A surface crowded with carboxylates is an awkward thing to bind. Aspartate and glutamate hold water tightly, and a binder that covers them has to replace that solvation with polar partners while finding enough nonpolar surface to bury. The largely helical site considered here, on the starvation-inducible DNA-binding protein, posed this problem, with a few hydrophobic side chains set among many acids.

Target sequence: MKYEETKKVLNQLTADLSQASAAIHQIHWYLRGKDFKNYHELMDEYRETVEEQLDEVAERLIIIDGSPVSTLEEFAEKSNIKSVPGKWDKAIDEHLERLVDIFRTLVAEYSKGIEAAQEEGDAVTEDIFIDAKGDLELNVWMMQAELGKAPNNDA

The starting design was a 64-residue minibinder with two helices: GFSEEELEDIERQAKFFALMFMAAEIMLAYIRKHPNSRKAKRYERHIKRLLRRYAEFLEEVEKN

Predicted structure:
């Protein structure tokens, strides 16, 4: 059967991206501190990035005869990204650290998807995963800079 | 001149902007290749936000 491992990754990402979107939206609401307006607006950009990736991933799954998870319960159960209640005692840096972890979880799943798509000969899905992974890696670089860190090492 | 605390803050900000401008160069390369895409428009907003922050930083340094 064609693309079975690729479909599994597409559906995992559907759940993960849905949870990531909710987490970013929650951070958007719960931010407090210096430079609030900058970070508040930045969360809108990150959520837009994740929402566009979600659409593309779920629609690609449908195009290759898969069925995306589509309920809040399914997203929460399937995703590697946990839902947590919002709290007012988090510094901006703590919110950014959580978001870096979320983006790195997504990057890891995209990397699995690239390998699966290559092995199964799904060049179109491979291209989707490569483009999305690169975009998230650039965003991780920018968030690490906000935290005073290099992408992979300290200065 | 600058106090030690002021020098440390300037150094921290300089390192931040250096990293952010390197990322901006990648974004500019993407914008040149895909100027009308939704991602290019997001990258343009990131660059404009970065430039605004840099201008604010310079203004703060000059006023002290």
């Amino acid at each position: 059967m064609k693309y079975e491992e690729t479909k599994k990754v597409l559906n995992q990402l559907t759940a993960d991206l849905s949870q990531a979107s909710a987490a970013i939206h929650q951070i958007h609401w719960y931010l407090r501190g210096k430079d609030f307006k900058n970070y508040h607006e930045l969360m809108d950009e990150y959520r837009e990035t994740v929402e566009e990736q979600l659409d593309e991933v779920a629609e690609r799954l449908i195009i290759i005869d898969g069925s995306p998870v589509s309920t809040l319960e399914e997203f929460a159960e399937k995703s590697n990204i946990k839902s947590v209640p919002g709290k007012w005692d988090k510094a901006i840096d703590e919110h950014l650290e959580r978001l870096v972890d979320i983006f790195r979880t997504l990057v890891a799943e995209y990397s699995k998807g690239i390998e699966a798509a290559q092995e199964e000969g799904d060049a179109v899905t491979e291209d989707i995963f490569i483009d999305a992974k690169g975009d998230l890696e650039l965003n991780v670089w920018m968030m690490q800079a906000e935290l005073g860190k290099a992408p992979n090492n300290d200065a | 001149g600058f106090s030690e605390e002021e020098l440390e803050d300037i150094e921290r900000q300089a390192k931040f902007f250096a990293l952010m401008f390197m990322a901006a160069e990648i974004m500019l390369a993407y914008i040149r290749k895909h100027p009308n895409s939704r991602k290019a428009k997001r990258y343009e907003r990131h660059i404009k936000r970065l430039l605004r922050r840099y201008a604010e930083f310079l203004e703060e340094v000059e006023k002290n």

All structures and binding effects described here were inferred by computation, not observed. Each mutant was made from the best design so far, the incumbent, and compared with it. Mutations always refer to the binder.

## Mutant 1: L19I and H34K

Leu19, in the binder's first helix, rested on target Ala145, while His34, in its loop, had no lasting partner. The pair was predicted to be beneficial and became the incumbent. Ile19 reached target Trp141 as well as Ala145, and Lys34 remained unengaged. Binder Arg49 traded its salt bridge to target Glu45 for contacts with Asn38 and Leu42, and binder Ile26 left Trp141. Isoleucine may have fitted better, or lysine may have suited the acidic surroundings; the two were not separated.

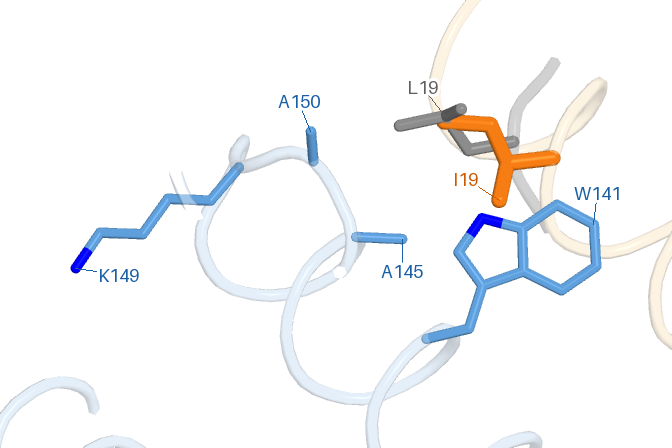
L19I near target Trp141 and Ala145, with the old side chain gray, the new one orange and target residues blue. Only one of the repeated predictions is pictured each time, with dashes for its possible hydrogen bonds; the text counts only contacts that most of the models share.

## Mutant 2: K39A

Lys39, in the binder's second helix, lay against target Asp135 and held Asp131 through a salt bridge and a backbone hydrogen bond. Alanine was expected to reduce affinity sharply. It made no persistent contact, and binder Arg45 also lost target Glu45. A methyl group was probably too short to reach this part of the surface.

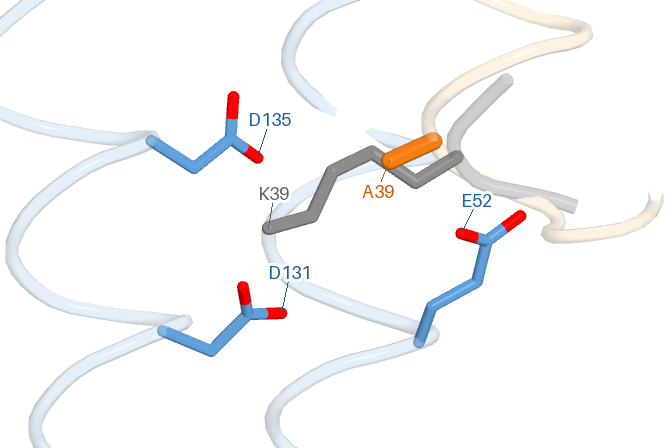
K39A with target Glu52, Asp131 and Asp135.

## Mutant 3: R42D and R53I

In the second helix, binder Arg42 bridged target Glu52 and Asp135, hydrogen-bonded to Thr49 and touched Glu45 and Glu48. Binder Arg53 met target Asn38 and paired with Glu146. This mutant was predicted to bind worse. Asp42 sat close to the target's Glu52 and Asp135, Ile53 touched Glu41, and the binder shifted. Charge repulsion and lost salt bridges were both plausible causes.

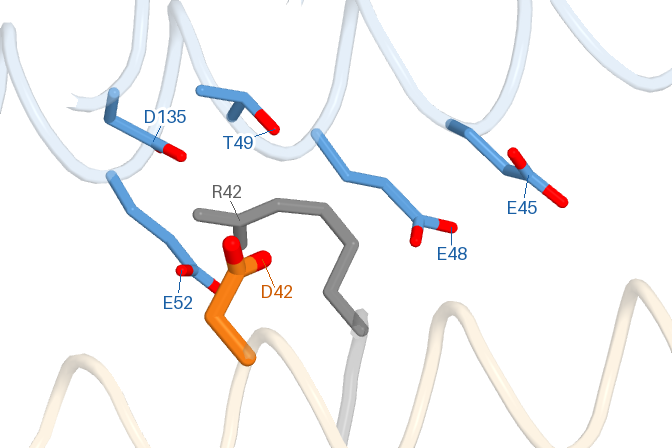
R42D among target Glu45, Glu48, Thr49, Glu52 and Asp135.

## Mutant 4: K39Y and R49Y

Tyrosines replaced binder Lys39, the partner of target Asp131 and Asp135, and Arg49, which contacted target Asn38 and Leu42. The combination was predicted to be severely damaging. The binder could not be placed reliably, so no new contacts could be read. Lost positive charge or the bulk of either ring might have been responsible.

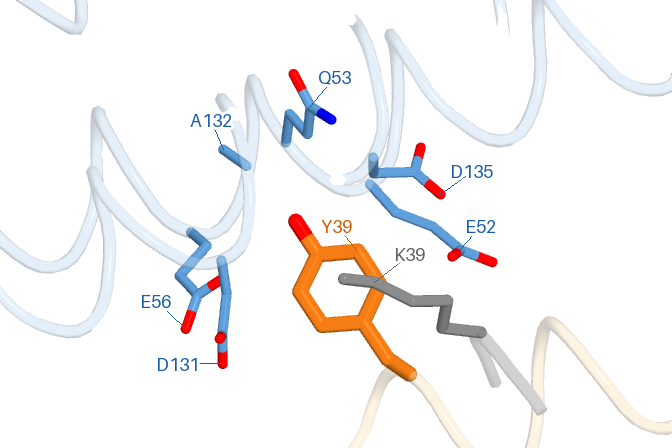
K39Y with target Asp131, Ala132 and Asp135.

## Mutant 5: I26V and R53E

Ile26, in the binder's first helix, leaned on target Leu138, and Arg53 engaged target Asn38 and Glu146. Together, the mutations were expected to hurt badly. No trustworthy arrangement of the complex emerged. Putting an acid near the target's Glu146 was a likely liability, although shortening Ile26 could also have contributed.

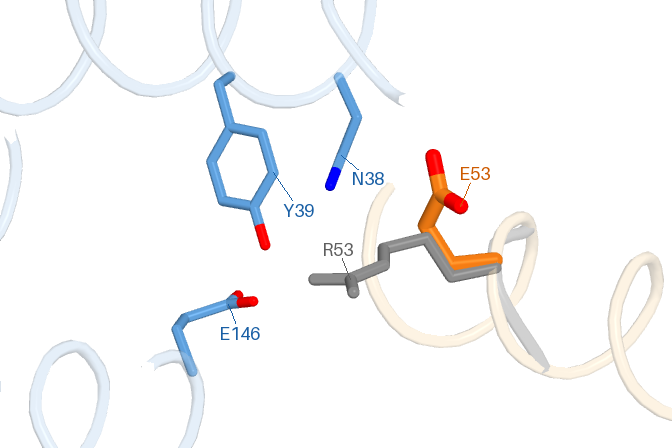
R53E laid onto the earlier design's pose, beside target Asn38, Tyr39 and Glu146.

## Mutant 6: Y30W and R45Q

Tyr30, in the binder's first helix, grazed target Asp131, while Arg45, in the second, formed salt bridges with target Glu45 and Glu48. The prediction was deleterious. Trp30 made fuller contact with Asp131, but Gln45 only brushed Glu48, and binder Arg49 lost target Asn38 and Leu42. The missing ion pairs may have outweighed anything the larger ring offered.

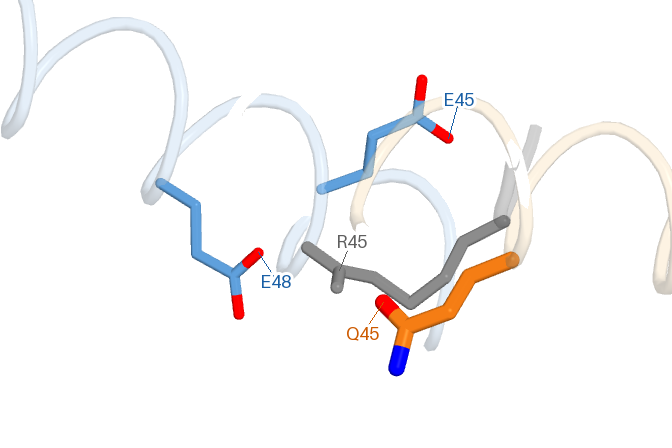
R45Q opposite target Glu45 and Glu48.

## Mutant 7: R38N

Arg38, in the binder's second helix, touched target Glu52 without forming a salt bridge. The mutation was predicted to be neutral, and the incumbent stayed. Asparagine kept the same contact, suggesting that the arginine's charge contributed little in this pose.

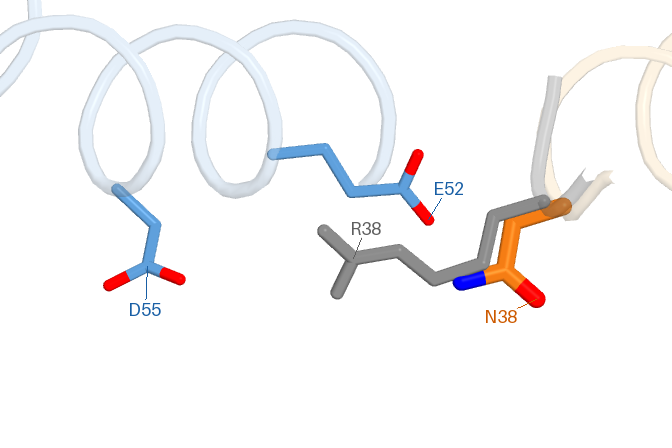
R38N near target Glu52 and Asp55.

## Mutant 8: F16H and K39R

Phe16, in the binder's first helix, covered target Ala145 and Glu146, and Lys39 engaged target Asp131 and Asp135. These mutations were expected to reduce affinity. His16 touched target Gly148 instead, while Arg39 formed salt bridges with both aspartates but lacked the backbone hydrogen bond. Extra ion pairing evidently did not ensure a gain, perhaps because the phenyl ring's packing was lost alongside it.

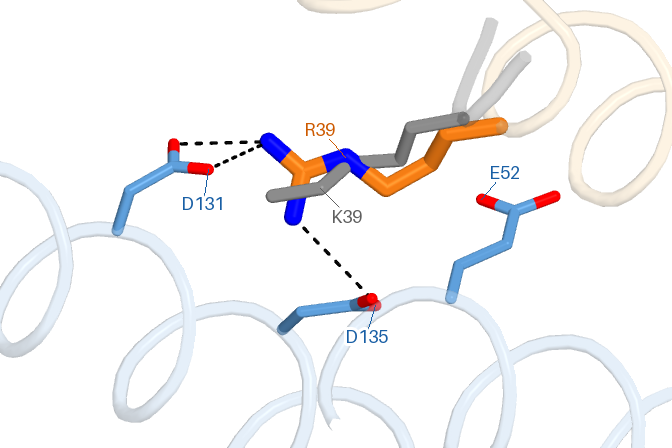
K39R with target Glu52, Asp131 and Asp135.

## Mutant 9: R42N

Binder Arg42, which linked target Glu52, Asp135 and Thr49, was changed on its own. Asparagine was predicted to be highly deleterious, and the docking became uncertain. A short, neutral amide presumably could neither span the acids nor offset their charge.

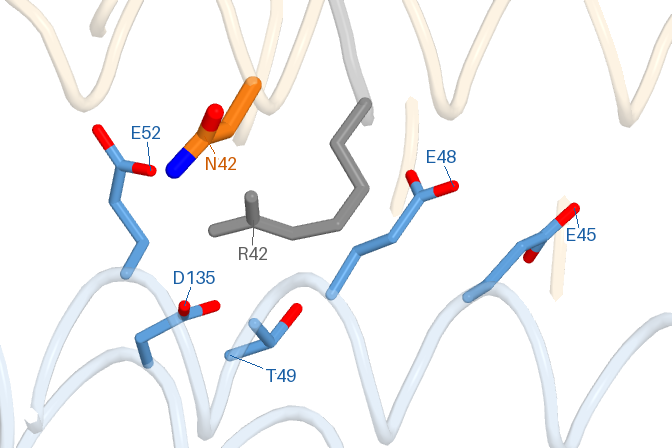
R42N with target Glu48, Thr49, Glu52 and Asp135.

## Mutant 10: R53S

Binder Arg53 lay along target Asn38 and paired with Glu146. With serine there, the design was predicted to bind far worse and had no dependable position on the target. This single mutation suggested that arginine's reach and charge mattered here, consistent with the mutants containing isoleucine and glutamate.

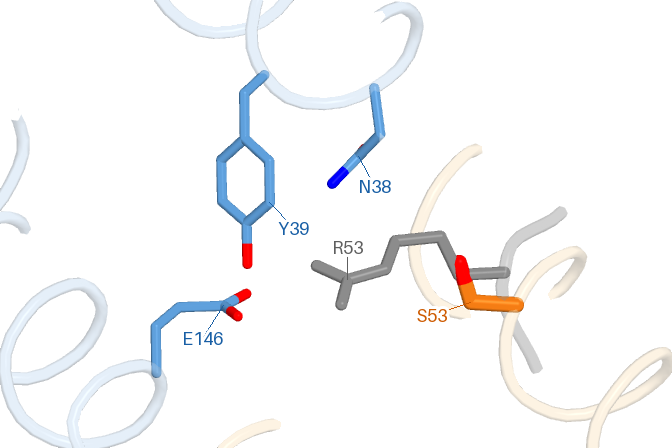
R53S with target Asn38, Tyr39 and Glu146.

## Mutant 11: R42S

Serine replaced binder Arg42, the partner of target Thr49, Glu52 and Asp135. It was expected to hurt. Ser42 hydrogen-bonded to target Glu45, and binder Arg53 gained a hydrogen bond to target Tyr39, but the bridge across the acids was gone. That loss was common to the substitutions at position 42, although it did not explain why their severity differed.

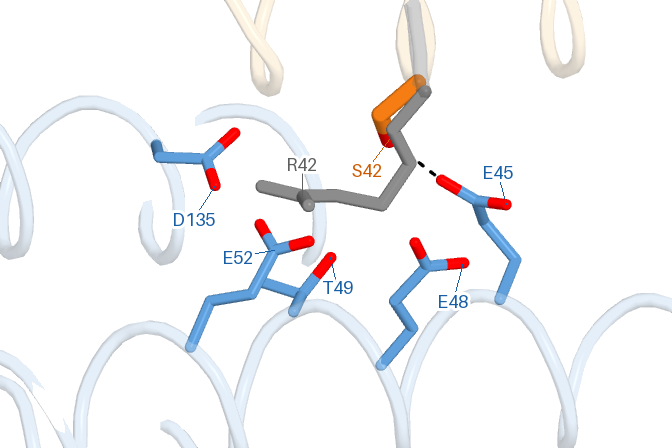
R42S with target Glu45, Thr49, Glu52 and Asp135.

## Mutant 12: M20R, K39L and H46W

Met20, in the binder's first helix, touched target Met142. In the second, Lys39 held target Asp131 and Asp135, and His46 rested against target Glu45. The combination was predicted to be advantageous and replaced the incumbent.

Arg20 lay against target Leu42 and formed a salt bridge with Glu146. Leu39 contacted both aspartates, while Trp46 hydrogen-bonded to target Glu45 and covered Met142. The binder shifted, so that its Phe16 left Ala145 and Glu146 and its Arg12 paired with target Asp35. Arginine and tryptophan each combine a polar group with substantial packing surface, which may have suited this mixed patch. No mutation could be credited alone, but lysine at position 39 was evidently dispensable in this setting.

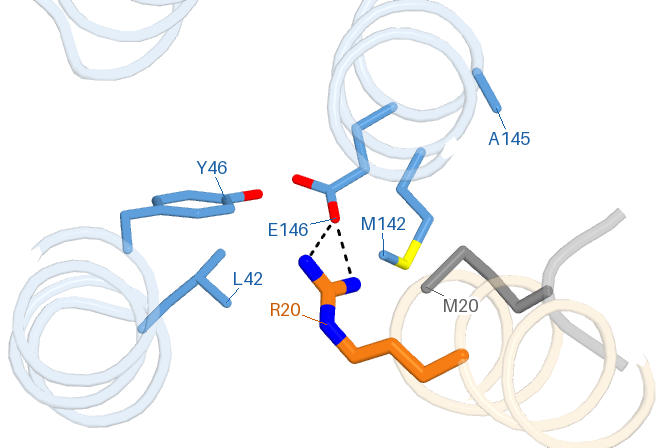
M20R among target Leu42, Met142, Ala145 and Glu146.

## Mutant 13: A23G

Ala23, in the binder's first helix, sat against target Leu138 and Met142. Glycine was predicted to be tolerated, with no clear gain, and was not retained. It only skimmed those residues and Trp141, so the methyl group apparently contributed little.

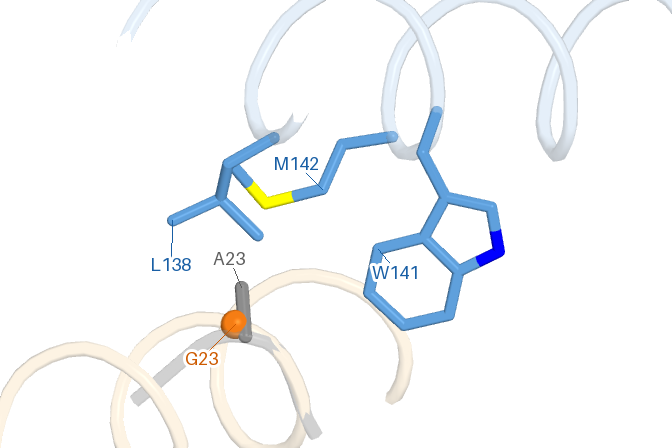
A23G facing target Leu138, Trp141 and Met142.

## Mutant 14: M22A

Met22, also in the binder's first helix, lay on target Trp141. Alanine was expected to enhance affinity, and this mutant became the incumbent. Ala22 still touched the ring, while binder Gln13 lost a hydrogen bond to target Asn38. The contacts did not explain the gain, though a small, helix-favoring residue might have made the contact with less flexibility to give up.

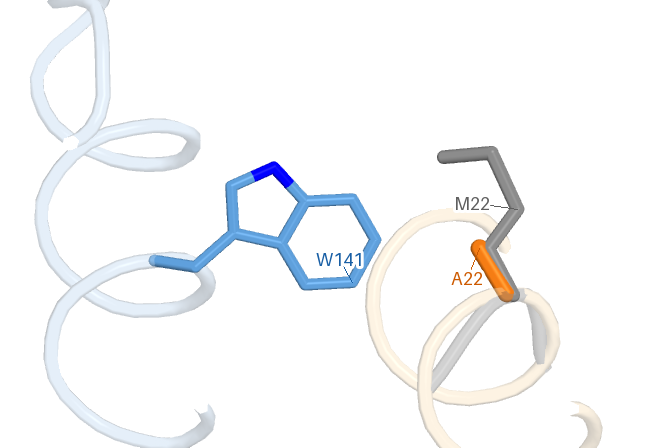
M22A beside target Trp141.

## Mutant 15: A23S, R38K and L39V

Binder Ala23 touched target Leu138 and Met142, Arg38 by now paired with target Asp55 and Glu59, and Leu39 rested on target Asp135. The mutant was predicted to bind much worse. All the replacements made only glancing contact: Ser23 with the target's hydrophobic patch, Lys38 with Glu56 and Val39 with Asp131. A hydroxyl facing nonpolar groups, lost salt bridges and shorter reach could each have contributed.

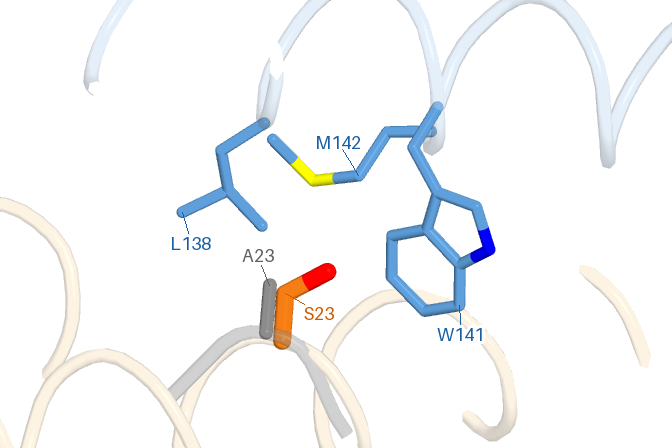
A23S facing target Leu138, Trp141 and Met142.

## Mutant 16: I26L, L39F and Y43F

Binder Ile26 contacted target Leu138 and Trp141. Leu39 and Tyr43, in the second helix, both met target Asp135, the tyrosine through a hydrogen bond. These mutations were predicted to be very damaging, and no reliable complex was obtained. Removing the hydroxyl may have left Asp135 covered without a needed partner, although altered shape at position 26 or 39 could not be excluded.

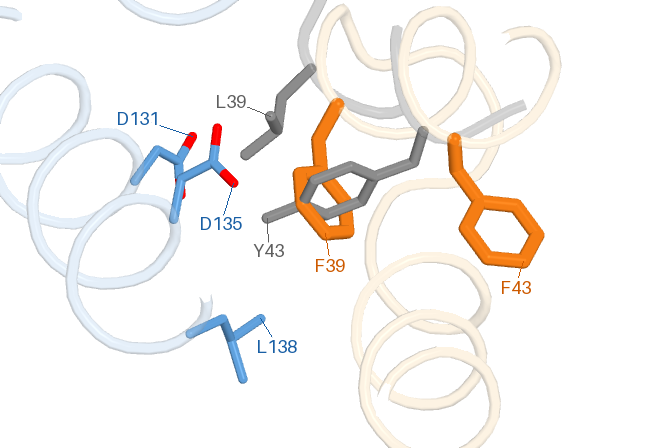
L39F and Y43F with target Asp131, Asp135 and Leu138.

## What the target wanted

Mutant 14 was the best design overall, carrying L19I, M20R, M22A, H34K, K39L and H46W. It had a confidently modelled interface and was predicted to bind far better than the starting design.

Final sequence: GFSEEELEDIERQAKFFAIRFAAAEIMLAYIRKKPNSRLAKRYERWIKRLLRRYAEFLEEVEKN

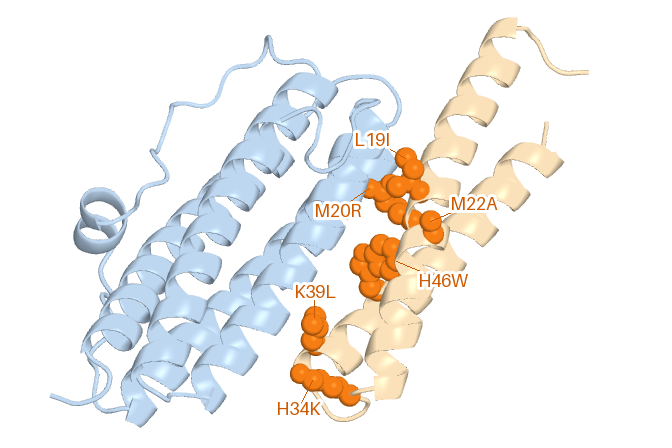
The final complex, with the target pale blue, the binder pale orange and side chains that differ from the start as orange spheres.

The predictions favored a nonpolar first-helix face flanked by long, basic side chains. Binder Ile19, Ala22, Ala23, Ile26 and Met27 covered the target's Leu138, Trp141, Met142 and Ala145, with small residues sufficient at positions 22 and 23. Arg20 and Trp46, introduced together, combined packing with polar bonds at the edge of that patch.

On the binder's second helix, the strongest evidence was for arginine at positions 42 and 53. In the final model, Arg42 bridged target Glu52 and Asp135, while Arg53 paired with Glu41 and Glu45. Binder Arg45 and Arg49 met further glutamates, and Tyr43 hydrogen-bonded to target Asp135, but these were changed only in combinations. Position 39 appeared to need a fairly long, nonaromatic side chain, such as lysine or, in the final setting, leucine.

The predictions argued against short or acidic replacements for Arg42 and Arg53, against alanine at position 39 and, less certainly, against valine or aromatic rings there or removing the hydroxyl of Tyr43.